Biochemist: The target is a thiamine pyrophosphate enzyme N-terminal TPP-binding domain-containing protein from Pseudomonadota.

Target sequence: MSTQNHSIAATAFIAALERSGVDHFVTVPDWIQWALHARIGAGVDGIREVICANEDQAVTTAAGLTIGGKRPVIAVQNQGLYACVNTIRAVALDARIPTVFLVGQFGREFSNFGANPAESRRNMVRLLEPVLDALAVPHWRLERPEDLACVQTAYEQAHSQRGAAALIVGAPIGWN

Starting minibinder, 70 residues: MVLMPLTRIERATVASSLRFSEGDDDEEYLEERLKEVRKSGLYGEEQKERFANMVEKFKILKRKLQRLRR

Here is the predicted structure of the unmutated complex.
Amino acid sequence: MSTQNHSIAATAFIAALERSGVDHFVTVPDWIQWALHARIGAGVDGIREVICANEDQAVTTAAGLTIGGKRPVIAVQNQGLYACVNTIRAVALDARIPTVFLVGQFGREFSNFGANPAESRRNMVRLLEPVLDALAVPHWRLERPEDLACVQTAYEQAHSQRGAAALIVGAPIGWN
Amino acid sequence: MVLMPLTRIERATVASSLRFSEGDDDEEYLEERLKEVRKSGLYGEEQKERFANMVEKFKILKRKLQRLRR
């Protein structure tokens, strides 16, 4: 079974971001989200792209935007989330700044698409949900177009609880 | 086949993933992904070529980094 049966189209992702009022796409670019990066980089009215040098910078930049009354999403890979765990602790958990992630499951083997990521042969895939659980960060898998309703849920969770929320992009985003 | 230059985003994507790459596991994943992209009805020929160029750039840079770490 090809990865395309599990991919969500980039245009559907953009529509979901727009419905949630997202105005900044703060990112360290991600192979899983490549189609989304390409469309936002070409220009999407109302969404400004901010490319960061590392994931700690992405989290703190998004924090500044949120304090300034903006509504960012942070788009990174699973490995990048691991690299910024302490910044998530400081910004979202201690400072209580609403923080919403799109996290790509880079390295996921094709036989695992649509299956339980805990059964992946790759640590970088298996560890994402346990790491988020250890930080007490609620998270939702985005595996099918219907799951995009969770984008709004994640923003509601992050803002009502003043913390982090993570949306997990399970398969490469579809190009058309 | 014409190799197209990488965009700024594509170069950043390649560079970003190299920060965490050890051994050959990520290269194997990207080669498998490229095979799936080539078979897919969801990508046009230009997008297939762009993805192939990104994978090749990743491989080239990874080999350079491995030589520097010796």
């Amino acid at each position: 079974m090809s990865t395309q049966n599990h991919s969500i189209a980039a245009t559907a992702f953009i529509a979901a971001l727009e419905r949630s009022g997202v105005d900044h796409f703060v990112t360290v670019p991600d192979w899983i989200q490549w189609a989304l990066h390409a469309r936002i980089g070409a220009g999407v009215d109302g969404i400004r792209e901010v490319i960061c040098a590392n994931e700690d910078q992405a989290v703190t930049t998004a924090a500044g935007l949120t304090i300034g009354g903006k509504r960012p999403v942070i788009a990174v890979q699973n490995q990048g989330l691991y690299a910024c765990v302490n910044t998530i602790r400081a910004v979202a958990l201690d400072a209580r700044i609403p923080t919403v992630f799109l996290v790509g499951q880079f390295g996921r083997e094709f036989s695992n698409f649509g299956a339980n990521p805990a059964e992946s042969r790759r640590n970088m895939v298996r560890l994402l949900e346990p790491v988020l659980d250890a930080l007490a960060v609620p998270h939702w898998r985005l595996e099918r177009p219907e799951d995009l309703a969770c984008v709004q849920t994640a923003y509601e969770q992050a803002h009502s609880q003043r913390g982090a929320a993570a949306l997990i992009v399970g398969a490469p985003i579809g190009w058309n | 086949m014409v190799l197209m230059p990488l965009t700024r985003i594509e170069r950043a994507t390649v560079a970003s993933s190299l920060r965490f790459s050890e051994g050959d596991d990520d290269e194997e994943y990207l080669e498998e992904r490229l095979k799936e992209v080539r078979k897919s009805g969801l990508y046009g020929e230009e997008q297939k070529e762009r993805f192939a160029n990104m994978v090749e750039k990743f491989k080239i840079l990874k080999r350079k980094l491995q030589r520097l770490r010796r």

Structural biologist: Every structure and outcome here is computed, and none rests on measurement.

Biochemist: What's the predicted binding outcome of editing the binder's Arg19 to Tyr, in helix 1?

Structural biologist: A large reduction. Arg19 forms a salt bridge with the target's Glu55, and with tyrosine the binder cannot be placed reliably. A neutral ring cannot replace that charge pairing, which probably helps anchor the helix. The starting design remains the running best.

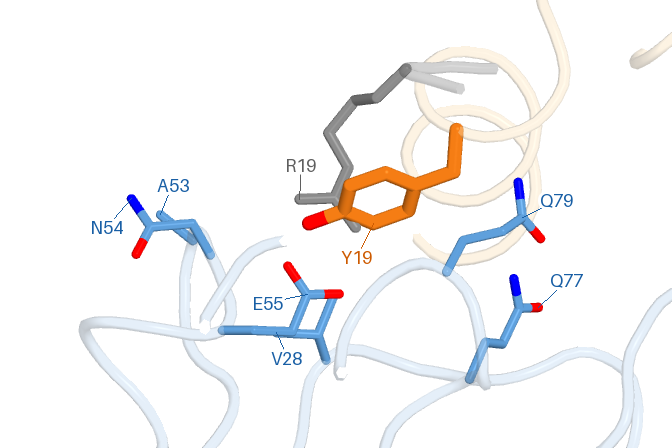
Arg19 to Tyr, laid onto the earlier design's pose near the target's Asn54, Glu55 and Gln79, with the old side chain gray, the new one orange and target residues blue. The close-ups each come from a single predicted structure, whose polar contacts are dashed; only those that persist from model to model count as bonds in the text.

Biochemist: Is a design with Ala12 to Glu in helix 1 and Phe58 to Leu in helix 3 predicted to bind better, worse or the same?

Structural biologist: Much worse, so neither edit stays. Ala12 rests against the target's Pro29 and Phe58 against its Trp31, while the variant has no trustworthy binding position. Glutamate may crowd a snug spot, and leucine gives up an aromatic face, but I can't apportion the blame.

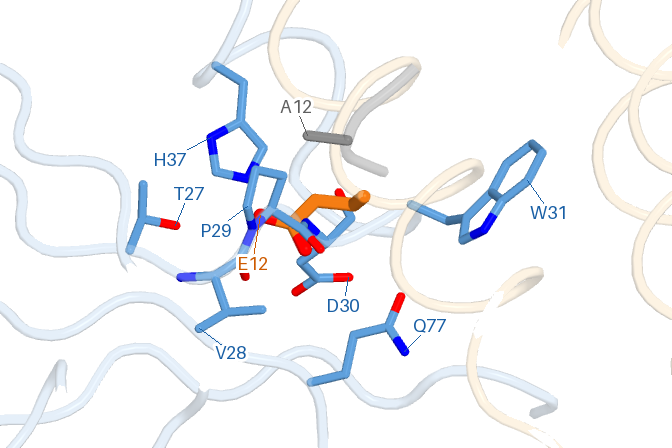
Ala12 to Glu, laid onto the earlier design's pose, by the target's Pro29, Asp30 and Trp31.

Biochemist: What does Phe58 to Ser alone do to modelled binding?

Structural biologist: It weakens binding and is dropped. The new placement is uncertain, but a small polar serine could hardly cover the target's Trp31 as phenylalanine does. That suggests the ring contributes.

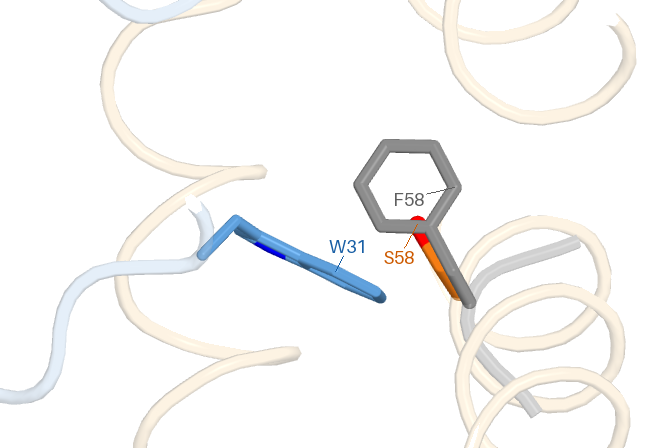
Phe58 to Ser beside the target's Trp31.

Biochemist: Would Tyr29 to Arg, in the binder's helix 2, tighten or loosen the predicted grip?

Structural biologist: Loosen it. Tyr29 lies against the target's Phe106 and Gly107, and arginine yields no dependable complex. It may be a poor trade to swap a flat ring for a flexible positive side chain near the target's Arg108 and Arg122. Tyrosine stays.

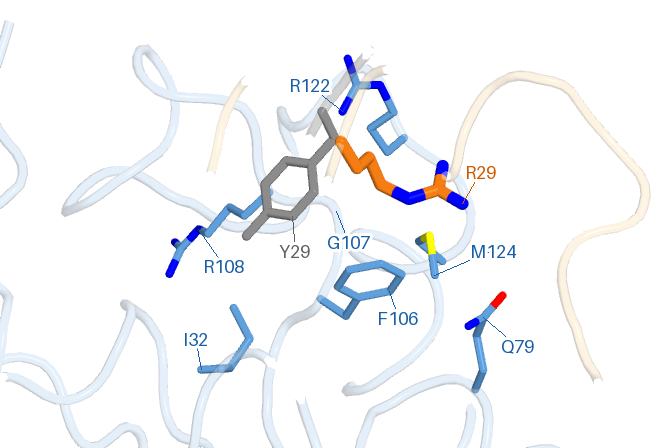
Tyr29 to Arg, with the target's Phe106, Gly107, Arg108 and Arg122.

Biochemist: Is Gln47 to Phe, in helix 3, expected to enhance or reduce affinity?

Structural biologist: It's expected to reduce it, so glutamine stays. Gln47 contacts the target's Trp175. An aromatic partner for tryptophan sounds attractive, yet the modelled binder no longer settles convincingly. Perhaps the rigid ring doesn't fit, though there are no reliable new contacts to show that.

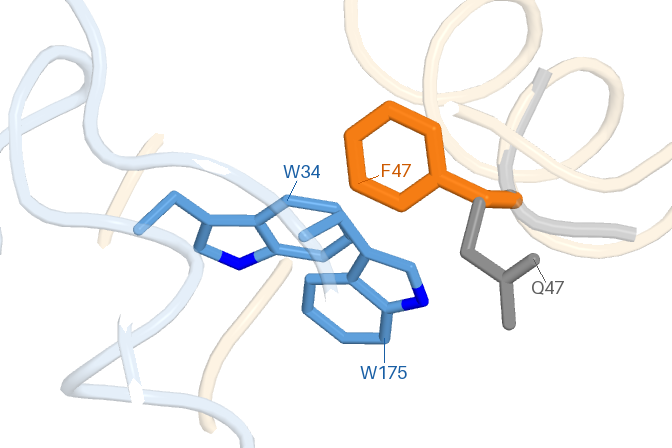
Gln47 to Phe near the target's Trp34 and Trp175.

Biochemist: What's your verdict on Glu36 to Ile in helix 2, together with Gln47 to Leu: a help, a hindrance or neither?

Structural biologist: A predicted hindrance, and both are discarded. Glu36 touches the target's Ser2 and Phe110, Gln47 touches its Trp175, and the variant's placement is doubtful. Both designs that make position 47 hydrophobic fare worse, although here the isoleucine could equally be responsible.

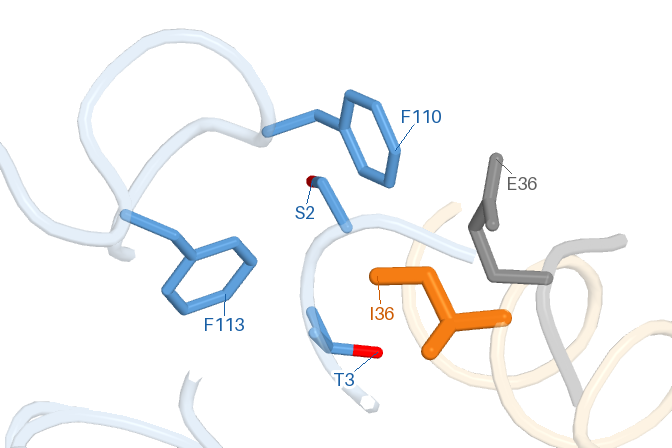
Glu36 to Ile, with the target's Ser2, Phe110 and Phe113.

Biochemist: What's the computed outcome of Val14 to Ala, in helix 1?

Structural biologist: A reduction in binding. Val14 is among the binder side chains surrounding the target's Trp31. Alanine gives no convincing arrangement, plausibly because removing valine's branches leaves a gap beside the indole ring. Valine is retained.

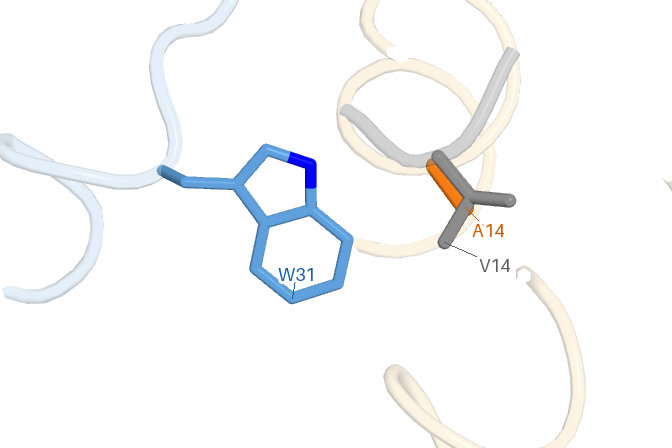
Val14 to Ala next to the target's Trp31.

Biochemist: Does Leu30 to Ala, in helix 2, come out better, worse or the same as the running best?

Structural biologist: Worse for predicted binding. Leu30 spans the target's Trp31 and Phe106, and a lone methyl group is probably too short to reach both. That is inference, since the variant's position is unresolved. The starting design is still the running best.

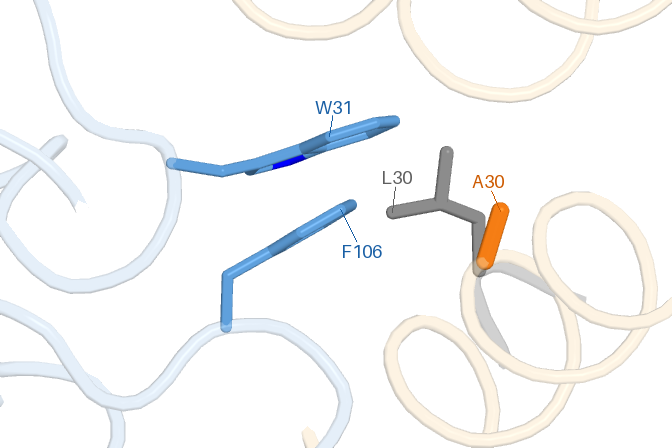
Leu30 to Ala, with the target's Trp31 and Phe106.

Biochemist: What does Thr13 to Ile, in helix 1, do to binding?

Structural biologist: It greatly strengthens predicted binding. Thr13 contacts the target's Pro29, Asp30 and Trp31, with a backbone hydrogen bond to Trp31. Isoleucine loses that bond but keeps those neighbours and also reaches the target's Trp34. It is branched like threonine, only larger and nonpolar, so fuller burial between the tryptophans likely outweighs the loss. This becomes the running best.

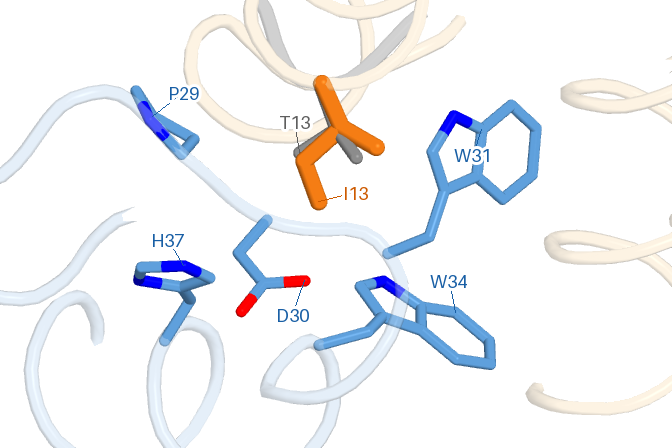
Thr13 to Ile among the target's Pro29, Asp30, Trp31 and Trp34.

Biochemist: On that background, would Arg33 to Met, in helix 2, tighten or loosen the grip?

Structural biologist: Tighten it, by the prediction. In the running best, Arg33 touches only the target's Pro172. Methionine holds on to that and adds the target's Phe110, although the binder's Ile9 slips away from the target's Pro29. A flexible, uncharged chain seems to suit this nonpolar patch, where arginine's charge would be costly to bury. Met33 joins Ile13 in the running best.

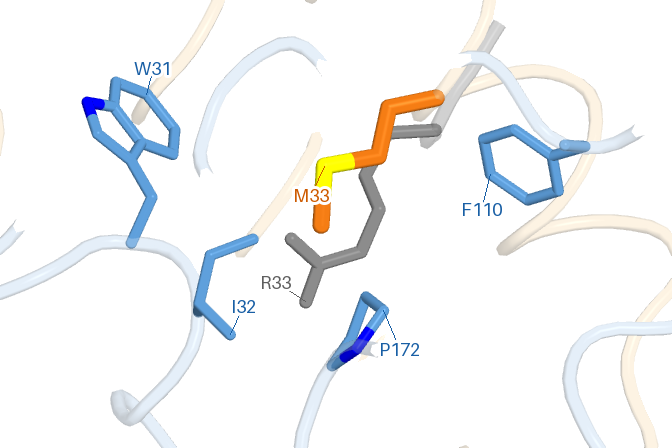
Arg33 to Met, with the target's Phe110 and Pro172.

Biochemist: Is Glu36 to Tyr expected to enhance or reduce affinity?

Structural biologist: It's expected to do neither. Glu36 touches just the target's Phe110. Tyrosine also reaches its Phe113 and Pro172, and hydrogen bonds to its Asn5, Ser7 and the backbone of His6 and Ser7. The binder's Glu32 gains contacts with the target's Glu109 and Phe110 too. However, the binder's Asp26 loses the target's Phe106, and Met33 loses Phe110. The gains and losses may cancel, and the edit isn't kept.

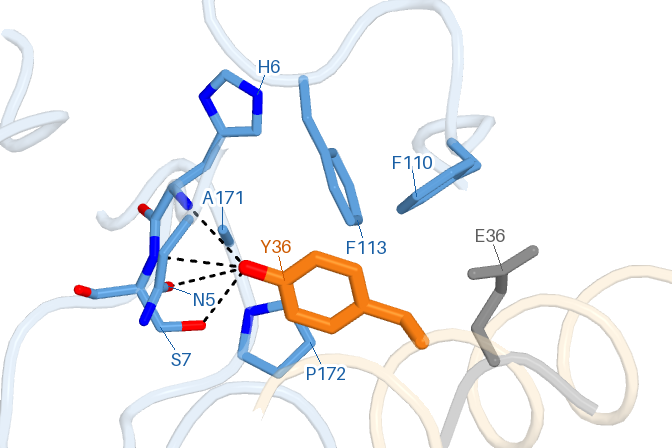
Glu36 to Tyr, with the target's Asn5, His6, Ser7, Phe110, Phe113 and Pro172.

Biochemist: And your verdict on Tyr43 to Met, in the binder's loop between helices 2 and 3?

Structural biologist: A large hindrance to predicted binding, so tyrosine stays. Both side chains touch the target's Trp34 and Trp175, so the contacts don't explain the drop. A broad, rigid ring might fit those tryptophans or brace the loop better, but that is conjecture.

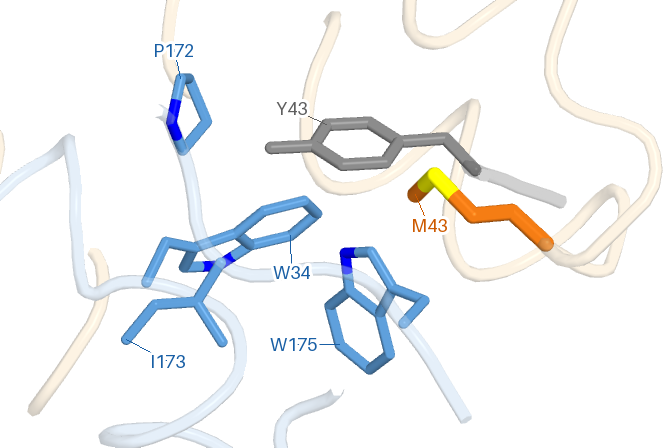
Tyr43 to Met by the target's Trp34 and Trp175.

Biochemist: What's the predicted outcome of Leu42 to Lys, in the same loop?

Structural biologist: A reduction, and leucine is retained. Leu42 only grazes the target's Thr3, Gln4, Ser7 and Trp175. Lysine contacts the target's Ser7 and Gly174, hydrogen bonds to the backbone of Gln4 and Ser7, and bonds backbone to backbone with Trp175. The binder's Tyr43 also gains a hydrogen bond to the backbone of the target's Ile173. None of that accounts for a loss, though stripping water from a charged group may cost more than these bonds repay.

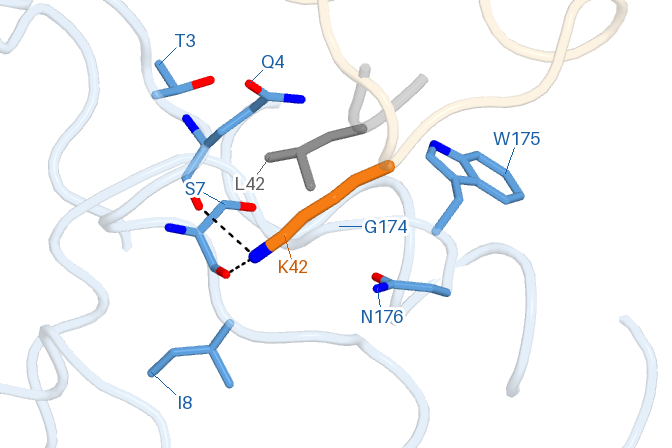
Leu42 to Lys, with the target's Gln4, Ser7, Gly174 and Trp175.

Biochemist: Is Phe20 to Tyr, in helix 1, better, worse or the same for modelled binding?

Structural biologist: About the same. Phe20 sits against the target's Gln79, Gly80 and Ala83. Tyrosine gives up Ala83 and gains a hydrogen bond to the target's Glu55. Elsewhere, the binder's Ile9 regains the target's Pro29, and Tyr29 bonds to the backbone of the target's Arg108. The site appears to accept either ring, with the hydroxyl bringing no net benefit. The running best keeps phenylalanine.

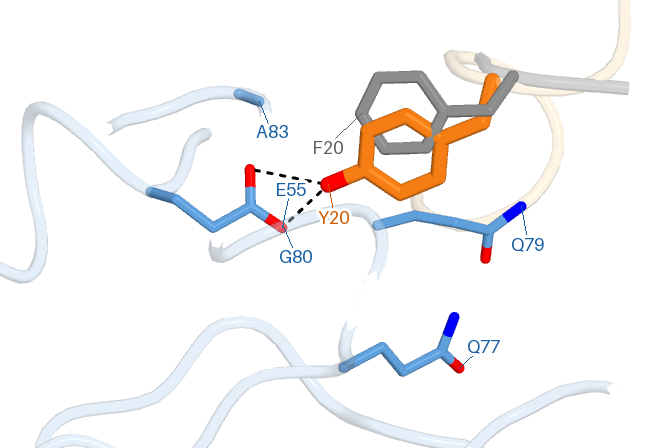
Phe20 to Tyr, with the target's Glu55, Gln79, Gly80 and Ala83.

Biochemist: What do Asp25 to Glu and Val37 to Ile, both in helix 2, do to binding?

Structural biologist: Together they strengthen predicted binding, and both are carried forward. Asp25 makes a backbone hydrogen bond with the target's Arg122, whereas the longer glutamate lies against its Arg122 and Met124. Val37 has no consistent target contact, and isoleucine just brushes the target's Phe110. Here too, the binder's Ile9 recovers Pro29 and Tyr29 bonds to the Arg108 backbone, but those contacts also appear with Tyr20 without a gain. Extra reach may help, though neither edit can be credited alone.

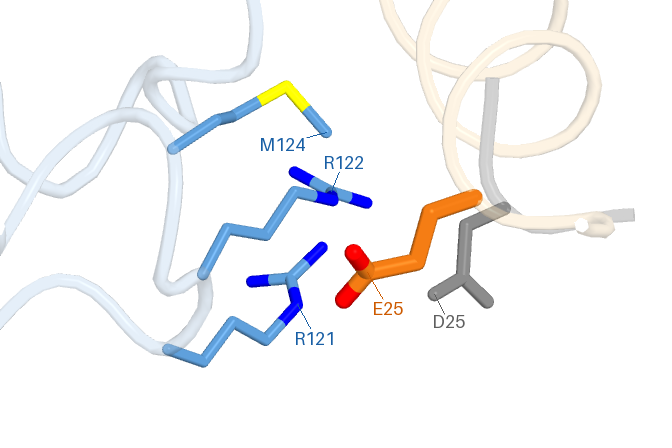
Asp25 to Glu near the target's Arg121, Arg122 and Met124.

Biochemist: Which design is best overall?

Structural biologist: That last one, combining Thr13 to Ile, Asp25 to Glu, Arg33 to Met and Val37 to Ile. It is predicted to bind far better than the start, with a confidently modelled interface.

Final sequence: MVLMPLTRIERAIVASSLRFSEGDEDEEYLEEMLKEIRKSGLYGEEQKERFANMVEKFKILKRKLQRLRR

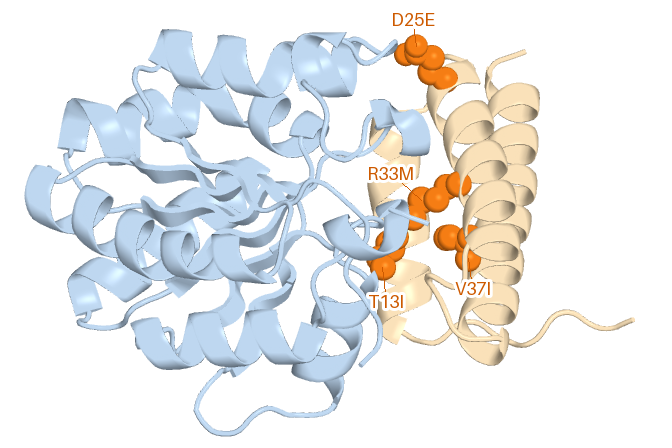
The whole final complex, with the target pale blue, the binder pale orange and side chains that differ from the start as orange spheres.

Biochemist: So what does this target want from a binder?

Structural biologist: The predictions favor close nonpolar cover for the target's Trp31 and Trp34. The binder's Ile13, Phe51 and Met54 touch both, while Val14, Leu30 and Phe58 help enclose Trp31. They also favor the binder's Tyr29 against the target's Phe106, Met33 against Phe110 and Pro172, and Tyr43 against Trp34 and Trp175, with either phenylalanine or tyrosine at binder position 20.

Among polar residues, they favor keeping the binder's Arg19 paired with the target's Glu55, and its Gln47 beside Trp175. The binder's Glu25, near the target's Arg122, is supported only in combination with Ile37.

They argue against shrinking the side chains around Trp31, replacing the binder's tyrosines with flexible chains, or putting a positive charge at binder position 29 or 42. Extra hydrogen bonds at binder positions 20, 36 and 42 bring no predicted gain, and the clearest improvements come from nonpolar side chains that fit the target's aromatic patches.